# Side-chain replacements in a nanobody against Arabidopsis ORC2

The target is origin of replication complex subunit 2 (ORC2) from Arabidopsis thaliana.

Target sequence: MEDIENIEEDEYGFSRNYFLAKELGGASKRSAHKLSDIHIVDEQELRETASTIEMKHSKEISELMSDYKTMYSKWVFELRCGFGLLMYGFGSKKALVEDFASASLTDYSVVVINGYLPSVNLKQVLLALAELLSELLKCKRKSSGSLSKGQETFPSRSMDDILSFLHGPQSGDKDCFICVVVHNIDGPALRDPESQQTLARLSSCSHIRLVASIDHVNAPLLWDKKMVHKQFNWLWHHVPTFAPYNVEGVFFPLVLAQGSTAQTAKTAAIVLQSLTPNGQNVFKILAEYQLSHPDEDGMPTDDLYSASRERFFVSSQVTLNSHLTEFKDHELVKTKRNSDGQECLNIPLTSDAIRQLLLDLNQ

Starting nanobody, numbered sequentially along the chain: QVQLQESGGGLVQPGGSLRLSCAASGFTFSYYAMYWVRQAPEKGLEWVSIISTGGGTTYYADSVKGRFTVSRDNAKNTLYLQMNSLKPEDAAQYYCARGEPGFYILTKAPSYMDVRGQGTQVTVSS

In silico complex, binder last:
Amino acid sequence: MEDIENIEEDEYGFSRNYFLAKELGGASKRSAHKLSDIHIVDEQELRETASTIEMKHSKEISELMSDYKTMYSKWVFELRCGFGLLMYGFGSKKALVEDFASASLTDYSVVVINGYLPSVNLKQVLLALAELLSELLKCKRKSSGSLSKGQETFPSRSMDDILSFLHGPQSGDKDCFICVVVHNIDGPALRDPESQQTLARLSSCSHIRLVASIDHVNAPLLWDKKMVHKQFNWLWHHVPTFAPYNVEGVFFPLVLAQGSTAQTAKTAAIVLQSLTPNGQNVFKILAEYQLSHPDEDGMPTDDLYSASRERFFVSSQVTLNSHLTEFKDHELVKTKRNSDGQECLNIPLTSDAIRQLLLDLNQ
Amino acid sequence: QVQLQESGGGLVQPGGSLRLSCAASGFTFSYYAMYWVRQAPEKGLEWVSIISTGGGTTYYADSVKGRFTVSRDNAKNTLYLQMNSLKPEDAAQYYCARGEPGFYILTKAPSYMDVRGQGTQVTVSS
């Protein structure tokens, strides 16, 4: 029973290791950037970069996949405890999740949903799950001497009726569940609010466990607090694979570059709230500068360093560069050169969006 | 447009081996879980095996478990069934089938299978 420690270790492992490497790795900023050394600016650029990787690092990728295999027993334990597993990180996670299922979920029924497709018939998924649950309950019913047969699922029933059936029967065996693997729960087939509410309701069924992957940086915007904390109950696992998107990429070339302008301030606020207080304060300096200098192409990097150091938000250029790399990785900041050849930093938001973002951060 | 073409059947003695192939075209093979099914004379269609889209997960009917091995080569768009220790009750017309594109069930015979080919005959006699 180490779920809390495992959760803290996984989240601290990603965030803490990332930040510590950025703050402590002075002249070795490139080692702190290994997992994100690909500059992500648009869908086309990311797709081109992914295709050129070409298995050049097949030995390193094999070692990484072997390391993830040591985590499979922990992931099974987390599923048995009632958590959903959410896999994120650069590269296709499809092979990793399938290997996990084939190696560790052999005793469970497994349904795989391909969220990267343009559409998925969720009603058919629910019908299949109802059939699997009915079979599971038939075994328990024979053992316990069932009183009446449960409601059979029928093609003419509504999705609400099928979900109600899935919620209704319970076994006393909490290790008795059906695992639902969702490749790209943030994908085009599933991105709409109705699909997400259906998946959240499915996740809250006592005999259902979800394992899902995401590729959109904006994926958390799909869920409100109730969905996350009471229904999905996600444990977040950072599992960069660097694998090409050979299958997913055919249907939507790049999920990481699809943010809309209507989402930019809200997305930015979420990302910023996950950063350290010093990182947030560095960003505020840039934001306030940009609001007060609307005629400029951004803030010179040297000026941001001086202002940040004066306020004790950074101790060195390396620390600042660590924060800037994180901002660029999340598309919070862009660079360009001004007329003097100096590197300048710019927040690609309207002044009104920046003002709203600053209000949100000051709360 | 979707085509599945089975081959590799034939006459074999009990205890012998055969390897069936299924060539796929007209669709992106690697996106689909694939199945082997068979039909004996005067019997209905019987599910034999499933293989996941990447080939990492396989399941078999109890009647063939331990004797048959399903595999796939996504680069060649080909599905295989290695059949060892063949018995007279294995004699049947064998077909490959394509699963549902949007989702599939890894651990159980599916409610949906897309059988398109002519099949290949396996005969077991002494």
């Amino acid at each position: 029973m180490e779920d809390i420690e495992n959760i803290e270790e996984d989240e601290y492992g990603f965030s803490r290791n990332y930040f510590l490497a950025k703050e402590l790795g002075g002249a070795s900023k490139r080692s702190a950037h290994k997992l994100s050394d690909i500059h992500i600016v648009d869908e086309q650029e990311l797709r081109e970069t992914a295709s050129t990787i070409e298995m050049k690092h097949s030995k390193e990728i094999s070692e990484l996949m072997s390391d993830y295999k040591t985590m499979y027993s922990k992931w099974v334990f987390e599923l048995r405890c009632g958590f959903g597993l959410l896999m994120y990180g650069f590269g296709s996670k499809k092979a990793l999740v399938e290997d996990f299922a084939s190696a560790s979920l052999t005793d469970y029924s497994v349904v795989v949903i391909n969220g990267y497709l343009p559409s998925v018939n969720l009603k058919q998924v629910l019908l299949a799950l109802a059939e699997l649950l009915s079979e599971l309950l038939k075994c328990k019913r024979k053992s316990s001497g069932s009183l009446s047969k449960g409601q059979e699922t029928f093609p003419s029933r509504s999705m609400d009726d099928i979900l109600s059936f899935l919620h209704g029967p319970q076994s006393g065996d909490k290790d008795c569940f059906i695992c639902v693997v969702v490749h790209n729960i943030d994908g085009p087939a599933l991105r709409d609010p109705e699909s997400q509410q259906t998946l959240a309701r499915l996740s809250s069924c006592s005999h259902i466990r979800l394992v899902a992957s995401i590729d959109h940086v904006n994926a958390p915007l799909l869920w409100d607090k109730k969905m996350v904390h009471k229904q999905f109950n996600w444990l977040w696992h950072h599992v960069p694979t660097f694998a090409p998107y050979n299958v997913e990429g055919v249907f939507f070339p790049l999920v990481l570059a699809q943010g809309s302008t209507a989402q930019t301030a809200k997305t930015a606020a979420i990302v910023l709230q996950s950063l350290t207080p010093n990182g947030q304060n560095v960003f505020k300096i840039l934001a306030e500068y940009q609001l007060s200098h609307p005629d400029e192409d951004g803030m010179p990097t040297d000026d941001l360093y001086s202002a940040s150091r004066e306020r004790f938000f950074v101790s060195s250029q390396v620390t600042l560069n660590s924060h800037l790399t994180e901002f660029k990785d999340h598309e919070l900041v862009k660079t360009k050169r001004n007329s003097d050849g100096q590197e300048c930093l710019n927040i690609p938001l309207t002044s009104d969006a920046i003002r709203q973002l600053l209000l949100d951060l000051n709360q | 447009q979707v085509q599945l073409q089975e081959s590799g059947g034939g006459l074999v003695q009990p205890g012998g081996s055969l390897r069936l192939s299924c060539a796929a075209s007209g669709f992106t093979f690697s996106y689909y879980a694939m199945y082997w099914v068979r039909q004996a004379p005067e019997k209905g269609l019987e599910w034999v095996s499933i293989i996941s889209t990447g080939g990492g997960t396989t399941y078999y009917a109890d009647s063939v478990k331990g004797r048959f091995t399903v595999s796939r080569d996504n680069a060649k768009n080909t599905l295989y069934l290695q059949m060892n220790s063949l018995k007279p009750e294995d004699a049947a017309q064998y077909y490959c089938a394509r699963g549902e594109p949007g989702f599939y069930i890894l651990t159980k015979a599916p409610s949906y299978m897309d059988v398109r080919g002519q099949g290949t005959q396996v005969t077991v006699s002494s």

All structures and binding effects described here are computed, and none has been measured.

1. There is reason to expect that Ile50→Thr, Ala61→Lys and Tyr112→Trp together make binding stronger. None of these binder positions, in CDR2, the framework and CDR3 respectively, touches the target steadily before or after, so their contacts do not explain the gain. Elsewhere, binder Glu100 now rests against target Gln124, and binder Ser111 hydrogen-bonds to target Glu131. This variant becomes the reference, the design on which further replacements are made and judged.

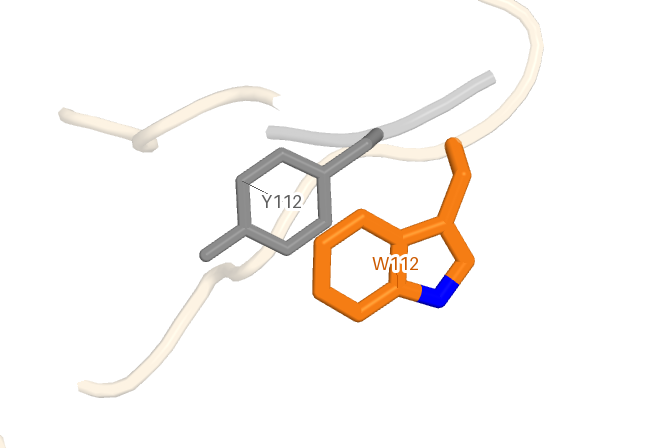
Tyr112→Trp, with the old side chain gray and the new one orange; target residues, blue in close-ups, are too distant to appear here. Here and below, any dashes link polar atoms that lie close in one sampled model; the description keeps to bonds found in a majority of the models.

2. Following Ser111→Arg in CDR3, the binder is predicted to bind about as strongly as before. The hydrogen bond to target Glu131 becomes a salt bridge, but the arginine also lies near target Lys149, whose like charge may offset the attraction. The reference is unchanged.

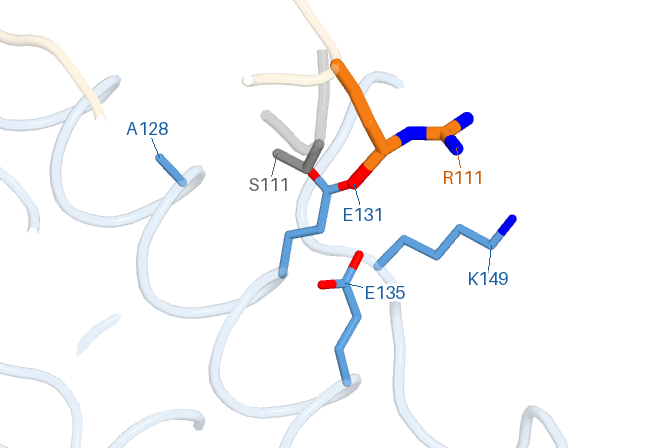
Ser111→Arg with target Ala128, Glu131, Glu135 and Lys149.

3. Combining Tyr31→Leu, Ser52→Arg and Thr57→Val appears to impair predicted binding severely. In the reference, Tyr31 of CDR1 lies against target Leu117, Pro118 and Phe251, while in CDR2 Ser52 grazes target Glu98 and Thr57 hydrogen-bonds to it. The variant cannot be placed reliably on the target, so no single replacement can be blamed, and none is kept.

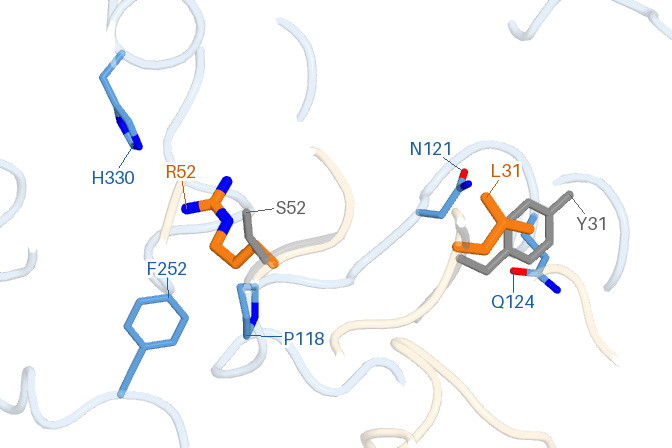
Tyr31→Leu and Ser52→Arg, with the old binder laid onto the new pose, beside target Pro118, Asn121, Gln124, Phe252 and His330.

4. Variant Tyr31→Asn, assessed against the target, shows a slight gain in predicted affinity. The smaller side chain keeps contact with target Phe251 and gives up Leu117 and Pro118, suggesting that the ring's wider reach is dispensable. Binder Trp112 now meets target Ala128, while binder Thr107 loses a hydrogen bond to the backbone of target Tyr108. Asn31 is carried forward.

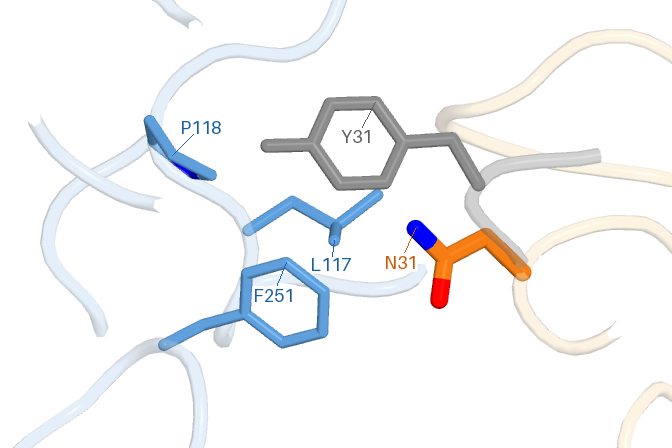
Tyr31→Asn with target Leu117, Pro118 and Phe251.

5. There is reason to expect that Asn31→Leu, Thr57→Val and Ala109→Lys together make binding weaker. Binder residue 31 exchanges target Phe251 for Leu117 and Ile270, and Val57 packs against target Glu98 and Ser102, which threonine only brushed. Position 109 in CDR3 has no stable partner in either form. These contacts offer no clear cause for the loss, and the reference stands.

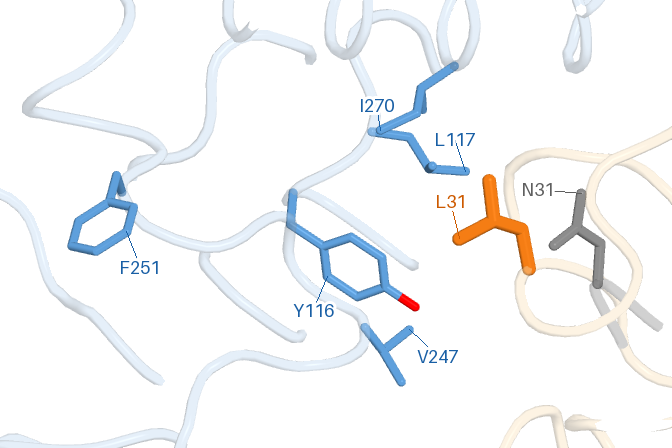
Asn31→Leu with target Tyr116, Leu117, Val247, Phe251 and Ile270.

6. Following Asn31→Tyr and Leu106→Phe, the binder is expected to bind about as strongly as before. Tyr31 recovers target Leu117 and Pro118. In CDR3, Phe106 keeps the backbone hydrogen bond to target Val110 and the packing on Val110 and Val112, and also reaches target Ala101 and Ser102. The broader contact brings no evident net benefit, and neither replacement is retained.

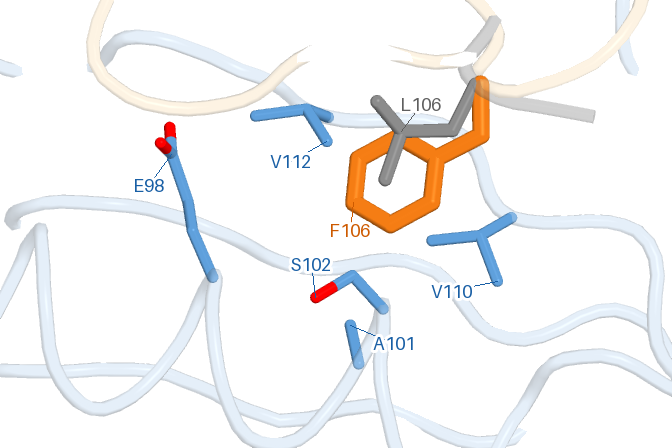
Leu106→Phe with target Glu98, Ala101, Ser102, Val110 and Val112.

7. Pairing Asn31→Trp with Ser111→Lys appears to impair modelled binding. Trp31 covers target Leu117, Pro118 and Phe251, and Lys111 trades serine's hydrogen bond to target Glu131 for salt bridges with Glu131 and Glu135. The added contacts do not explain the loss, though fitting a bulky ring or stripping water from charged groups may carry a cost. The variant is set aside.

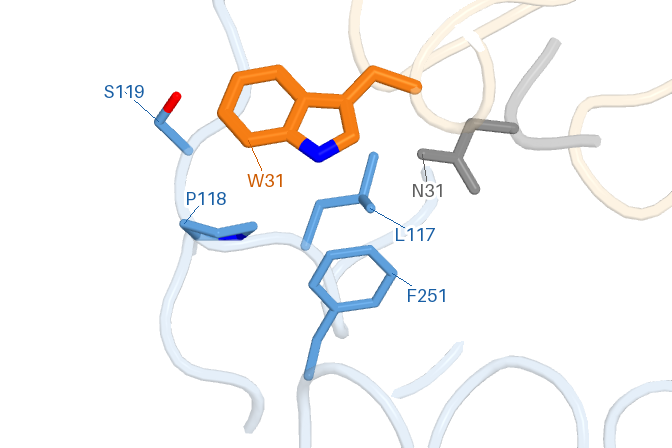
Asn31→Trp with target Leu117, Pro118, Ser119 and Phe251.

8. The variant carrying Asn31→Leu and Thr57→Ile shows a slight gain in computed affinity. Leu31 offers target Phe251 a nonpolar partner in place of an amide, and Ile57 rests on target Glu98, where threonine made only marginal contact. Better nonpolar packing is a plausible reason, although the two contributions cannot be separated. Both enter the reference.

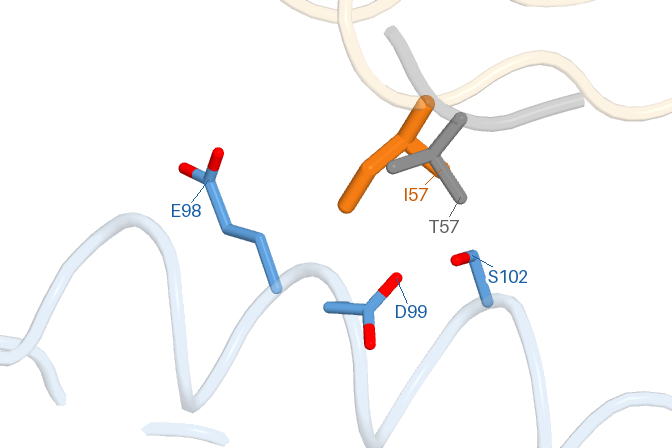
Thr57→Ile with target Glu98, Asp99 and Ser102.

9. There is reason to expect that Thr28→Ile, Ile57→Val and Ala109→Lys together make binding much weaker. In CDR1, Ile28 contacts target Ala269, Ile270 and Gln273, whereas threonine only skimmed Gln273. Val57 adds target Ser102, and Lys109 again finds no steady partner. The binder shifts, and its Tyr59, Ile105 and Lys108 lose their packing on target Thr106, Val111 and Leu132, respectively. Lys109, shared with variant 5, is a suspect but is never tested alone. The reference stays.

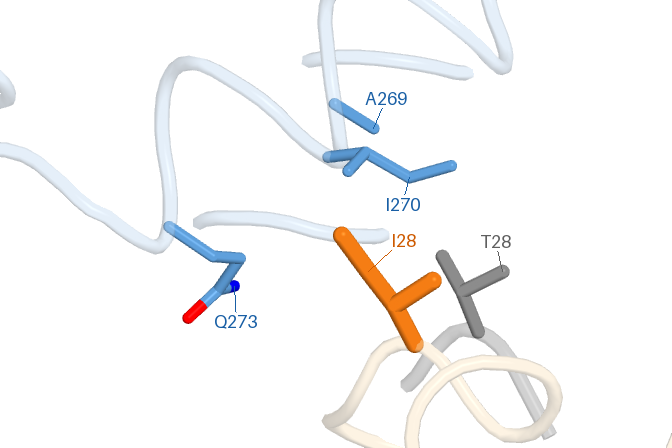
Thr28→Ile with target Ala269, Ile270 and Gln273.

10. Following Thr28→Arg and Ile57→Val, predicted binding is about as strong as before. Arg28 turns a glancing contact with target Gln273 into packing and a hydrogen bond to its backbone, while Val57 stays on target Glu98. The pose moves here too, so a shift need not be costly in itself. Neither replacement is adopted.

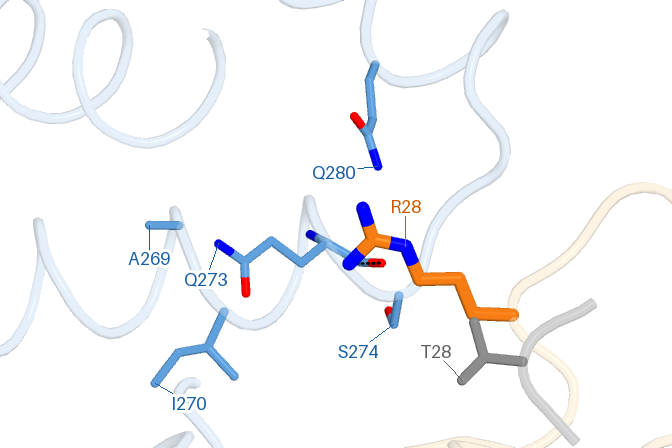
Thr28→Arg with target Ala269, Ile270, Gln273, Ser274 and Gln280.

11. Combining Ile57→Val with Lys108→Arg appears to improve modelled binding slightly. Val57 touches target Ser102 as well as Glu98. In CDR3, Arg108 preserves lysine's salt bridges to target Glu131 and Glu135 and its contact with Leu132, and adds packing against Glu135. Either small addition could account for the gain, and this variant becomes the reference.

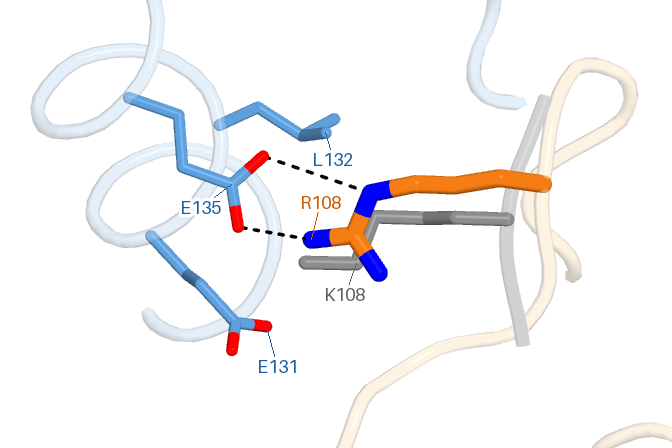
Lys108→Arg with target Glu131, Leu132 and Glu135.

12. The variant carrying Tyr104→Leu and Trp112→Tyr shows a large loss in predicted affinity. In the reference, Tyr104 of CDR3 pairs its backbone with the target strand at Val112 and packs against that residue, while binder Trp112 lies on the target helix at Leu127 and Ala128. No dependable pose emerges for the variant, suggesting that one or both original side chains help seat CDR3. Both are left as they were.

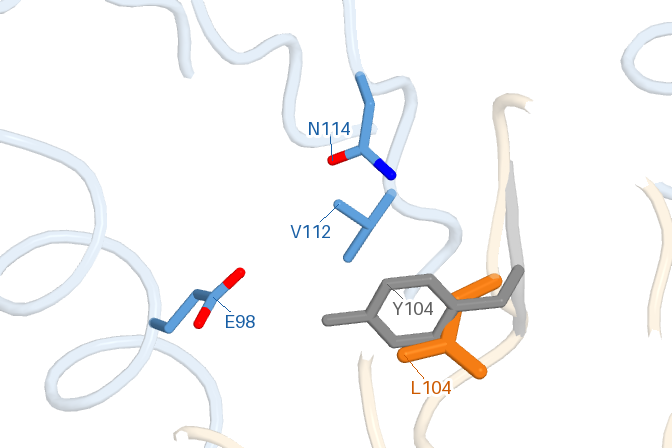
Tyr104→Leu with target Glu98, Val112 and Asn114.

13. There is reason to expect that Thr53→Glu and Arg108→Lys together make binding much stronger. In CDR2, Glu53 converts a hydrogen bond with target Lys94 into a salt bridge and adds a hydrogen bond to target Asn114, despite the nearby negative charge of target Glu98. Lys108 retains target Leu132 and Glu135 but lacks the bridge to Glu131. Since lysine merely restores an earlier residue, Glu53 is the likelier source of the gain, though it is not tested alone. Both are carried forward.

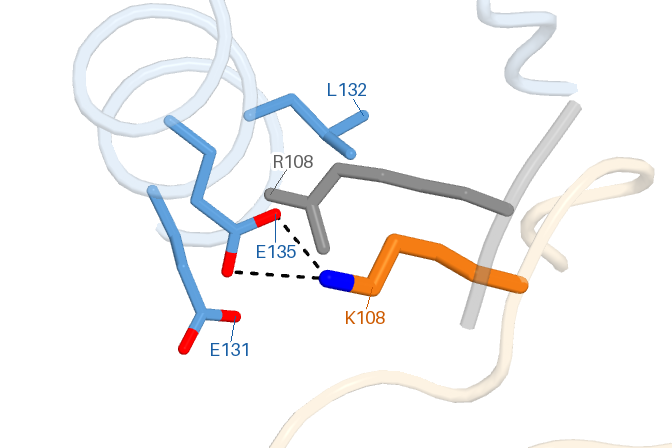
Arg108→Lys with target Glu131, Leu132 and Glu135.

14. Following Ser111→Lys, the binder is predicted to bind about as strongly as before. Serine's hydrogen bonding to target Glu131 gives way to a salt bridge with target Glu135, while binder Lys108 loses its own bridge to that residue. The new charge seems to take over an existing interaction, and the reference keeps Ser111.

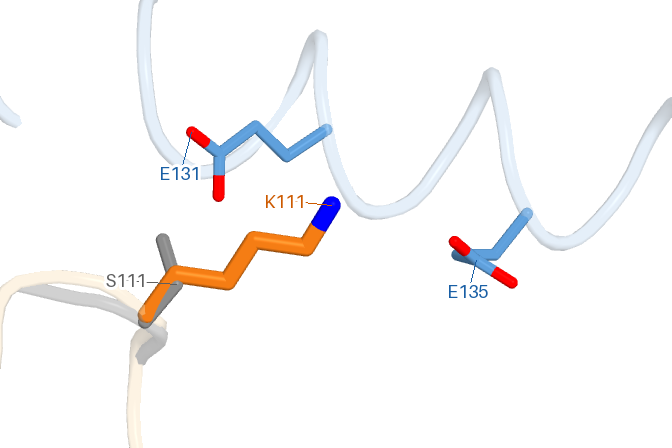
Ser111→Lys with target Glu131 and Glu135.

15. Combining Glu53→Asp, Gly54→Ser and Leu106→Met appears to have essentially no effect on computed binding. The shorter Asp53 keeps the salt bridge to target Lys94 but loses the hydrogen bond to Asn114. Ser54 brushes target Glu98, where glycine had no steady contact, and Met106 keeps the backbone pairing with target Val110 while reaching Ala101 and Ser102. Small gains and losses may cancel, and the reference is unchanged.

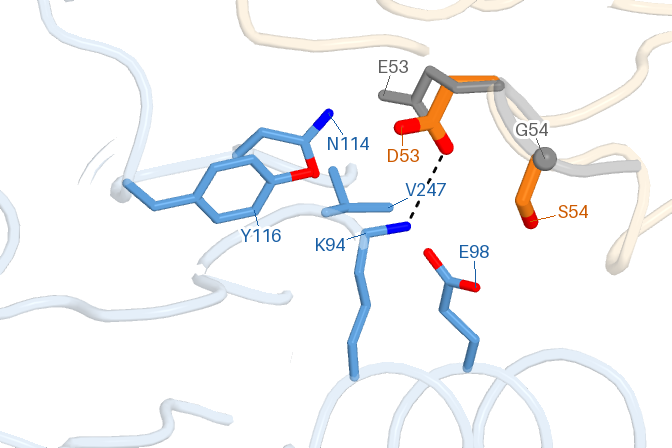
Glu53→Asp and Gly54→Ser with target Lys94, Glu98, Asn114, Tyr116 and Val247.

16. Variant Tyr104→Met, assessed against the target, shows a large loss in predicted affinity. The backbone hydrogen bond and packing with target Val112 disappear, and methionine lies instead against target Val111, Val125 and Ala128. The pose shifts, and binder Leu31 leaves target Phe251. This single replacement suggests that tyrosine holds CDR3 in register with the target strand in a way an aliphatic chain does not, consistent with variant 12. It is not kept.

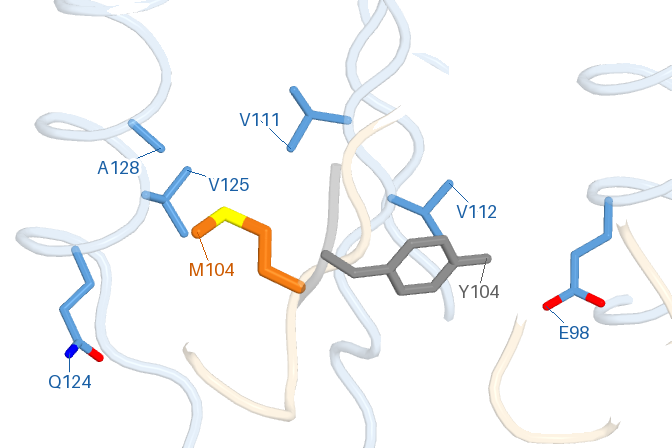
Tyr104→Met with target Glu98, Val111, Val112, Gln124, Val125 and Ala128.

The best design overall is variant 13, which has a confidently modelled interface and is predicted to bind far more strongly than the starting nanobody. Its net replacements are Tyr31→Leu, Ile50→Thr, Thr53→Glu, Thr57→Val, Ala61→Lys and Tyr112→Trp.

Final sequence: QVQLQESGGGLVQPGGSLRLSCAASGFTFSLYAMYWVRQAPEKGLEWVSTISEGGGVTYYKDSVKGRFTVSRDNAKNTLYLQMNSLKPEDAAQYYCARGEPGFYILTKAPSWMDVRGQGTQVTVSS

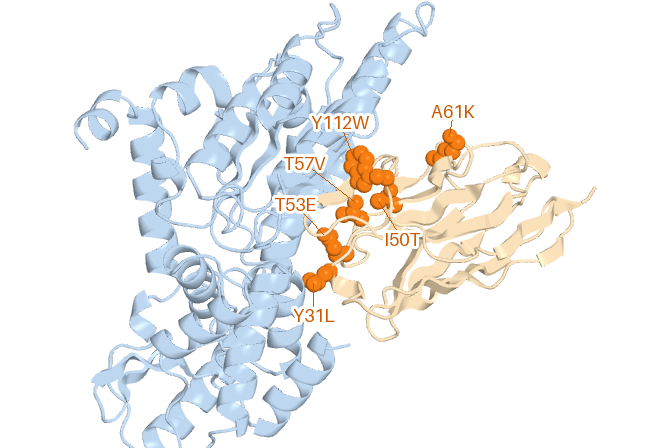
The whole final complex, with the target pale blue, the binder pale orange and side chains that differ from the start as orange spheres.

The predictions favor a binder whose CDR3 runs along the target strand, with Gly102, Tyr104 and Leu106 pairing through their backbones with target Asn114, Val112 and Val110. Binder position 104 favors tyrosine, whereas 106 accepts phenylalanine or methionine in the combinations tried. Hydrophobic Phe103, Ile105 and Trp112 of the binder cover this strand and the neighboring helix, whose acidic Glu131 and Glu135 are met by binder Ser111 and a positive residue at 108.

Outside CDR3, the predictions favor an acidic residue at binder position 53 facing target Lys94, valine or isoleucine at 57 against target Glu98, and a medium-sized side chain such as leucine at 31 on target Phe251. Extra positive charge at binder position 111 brings no predicted benefit. Aliphatic replacements of Tyr104 are the clearest thing to avoid. Binder Lys109, Arg52, Ile28 and Trp31 also warrant caution, although each appears only alongside other replacements in variants predicted to bind more weakly.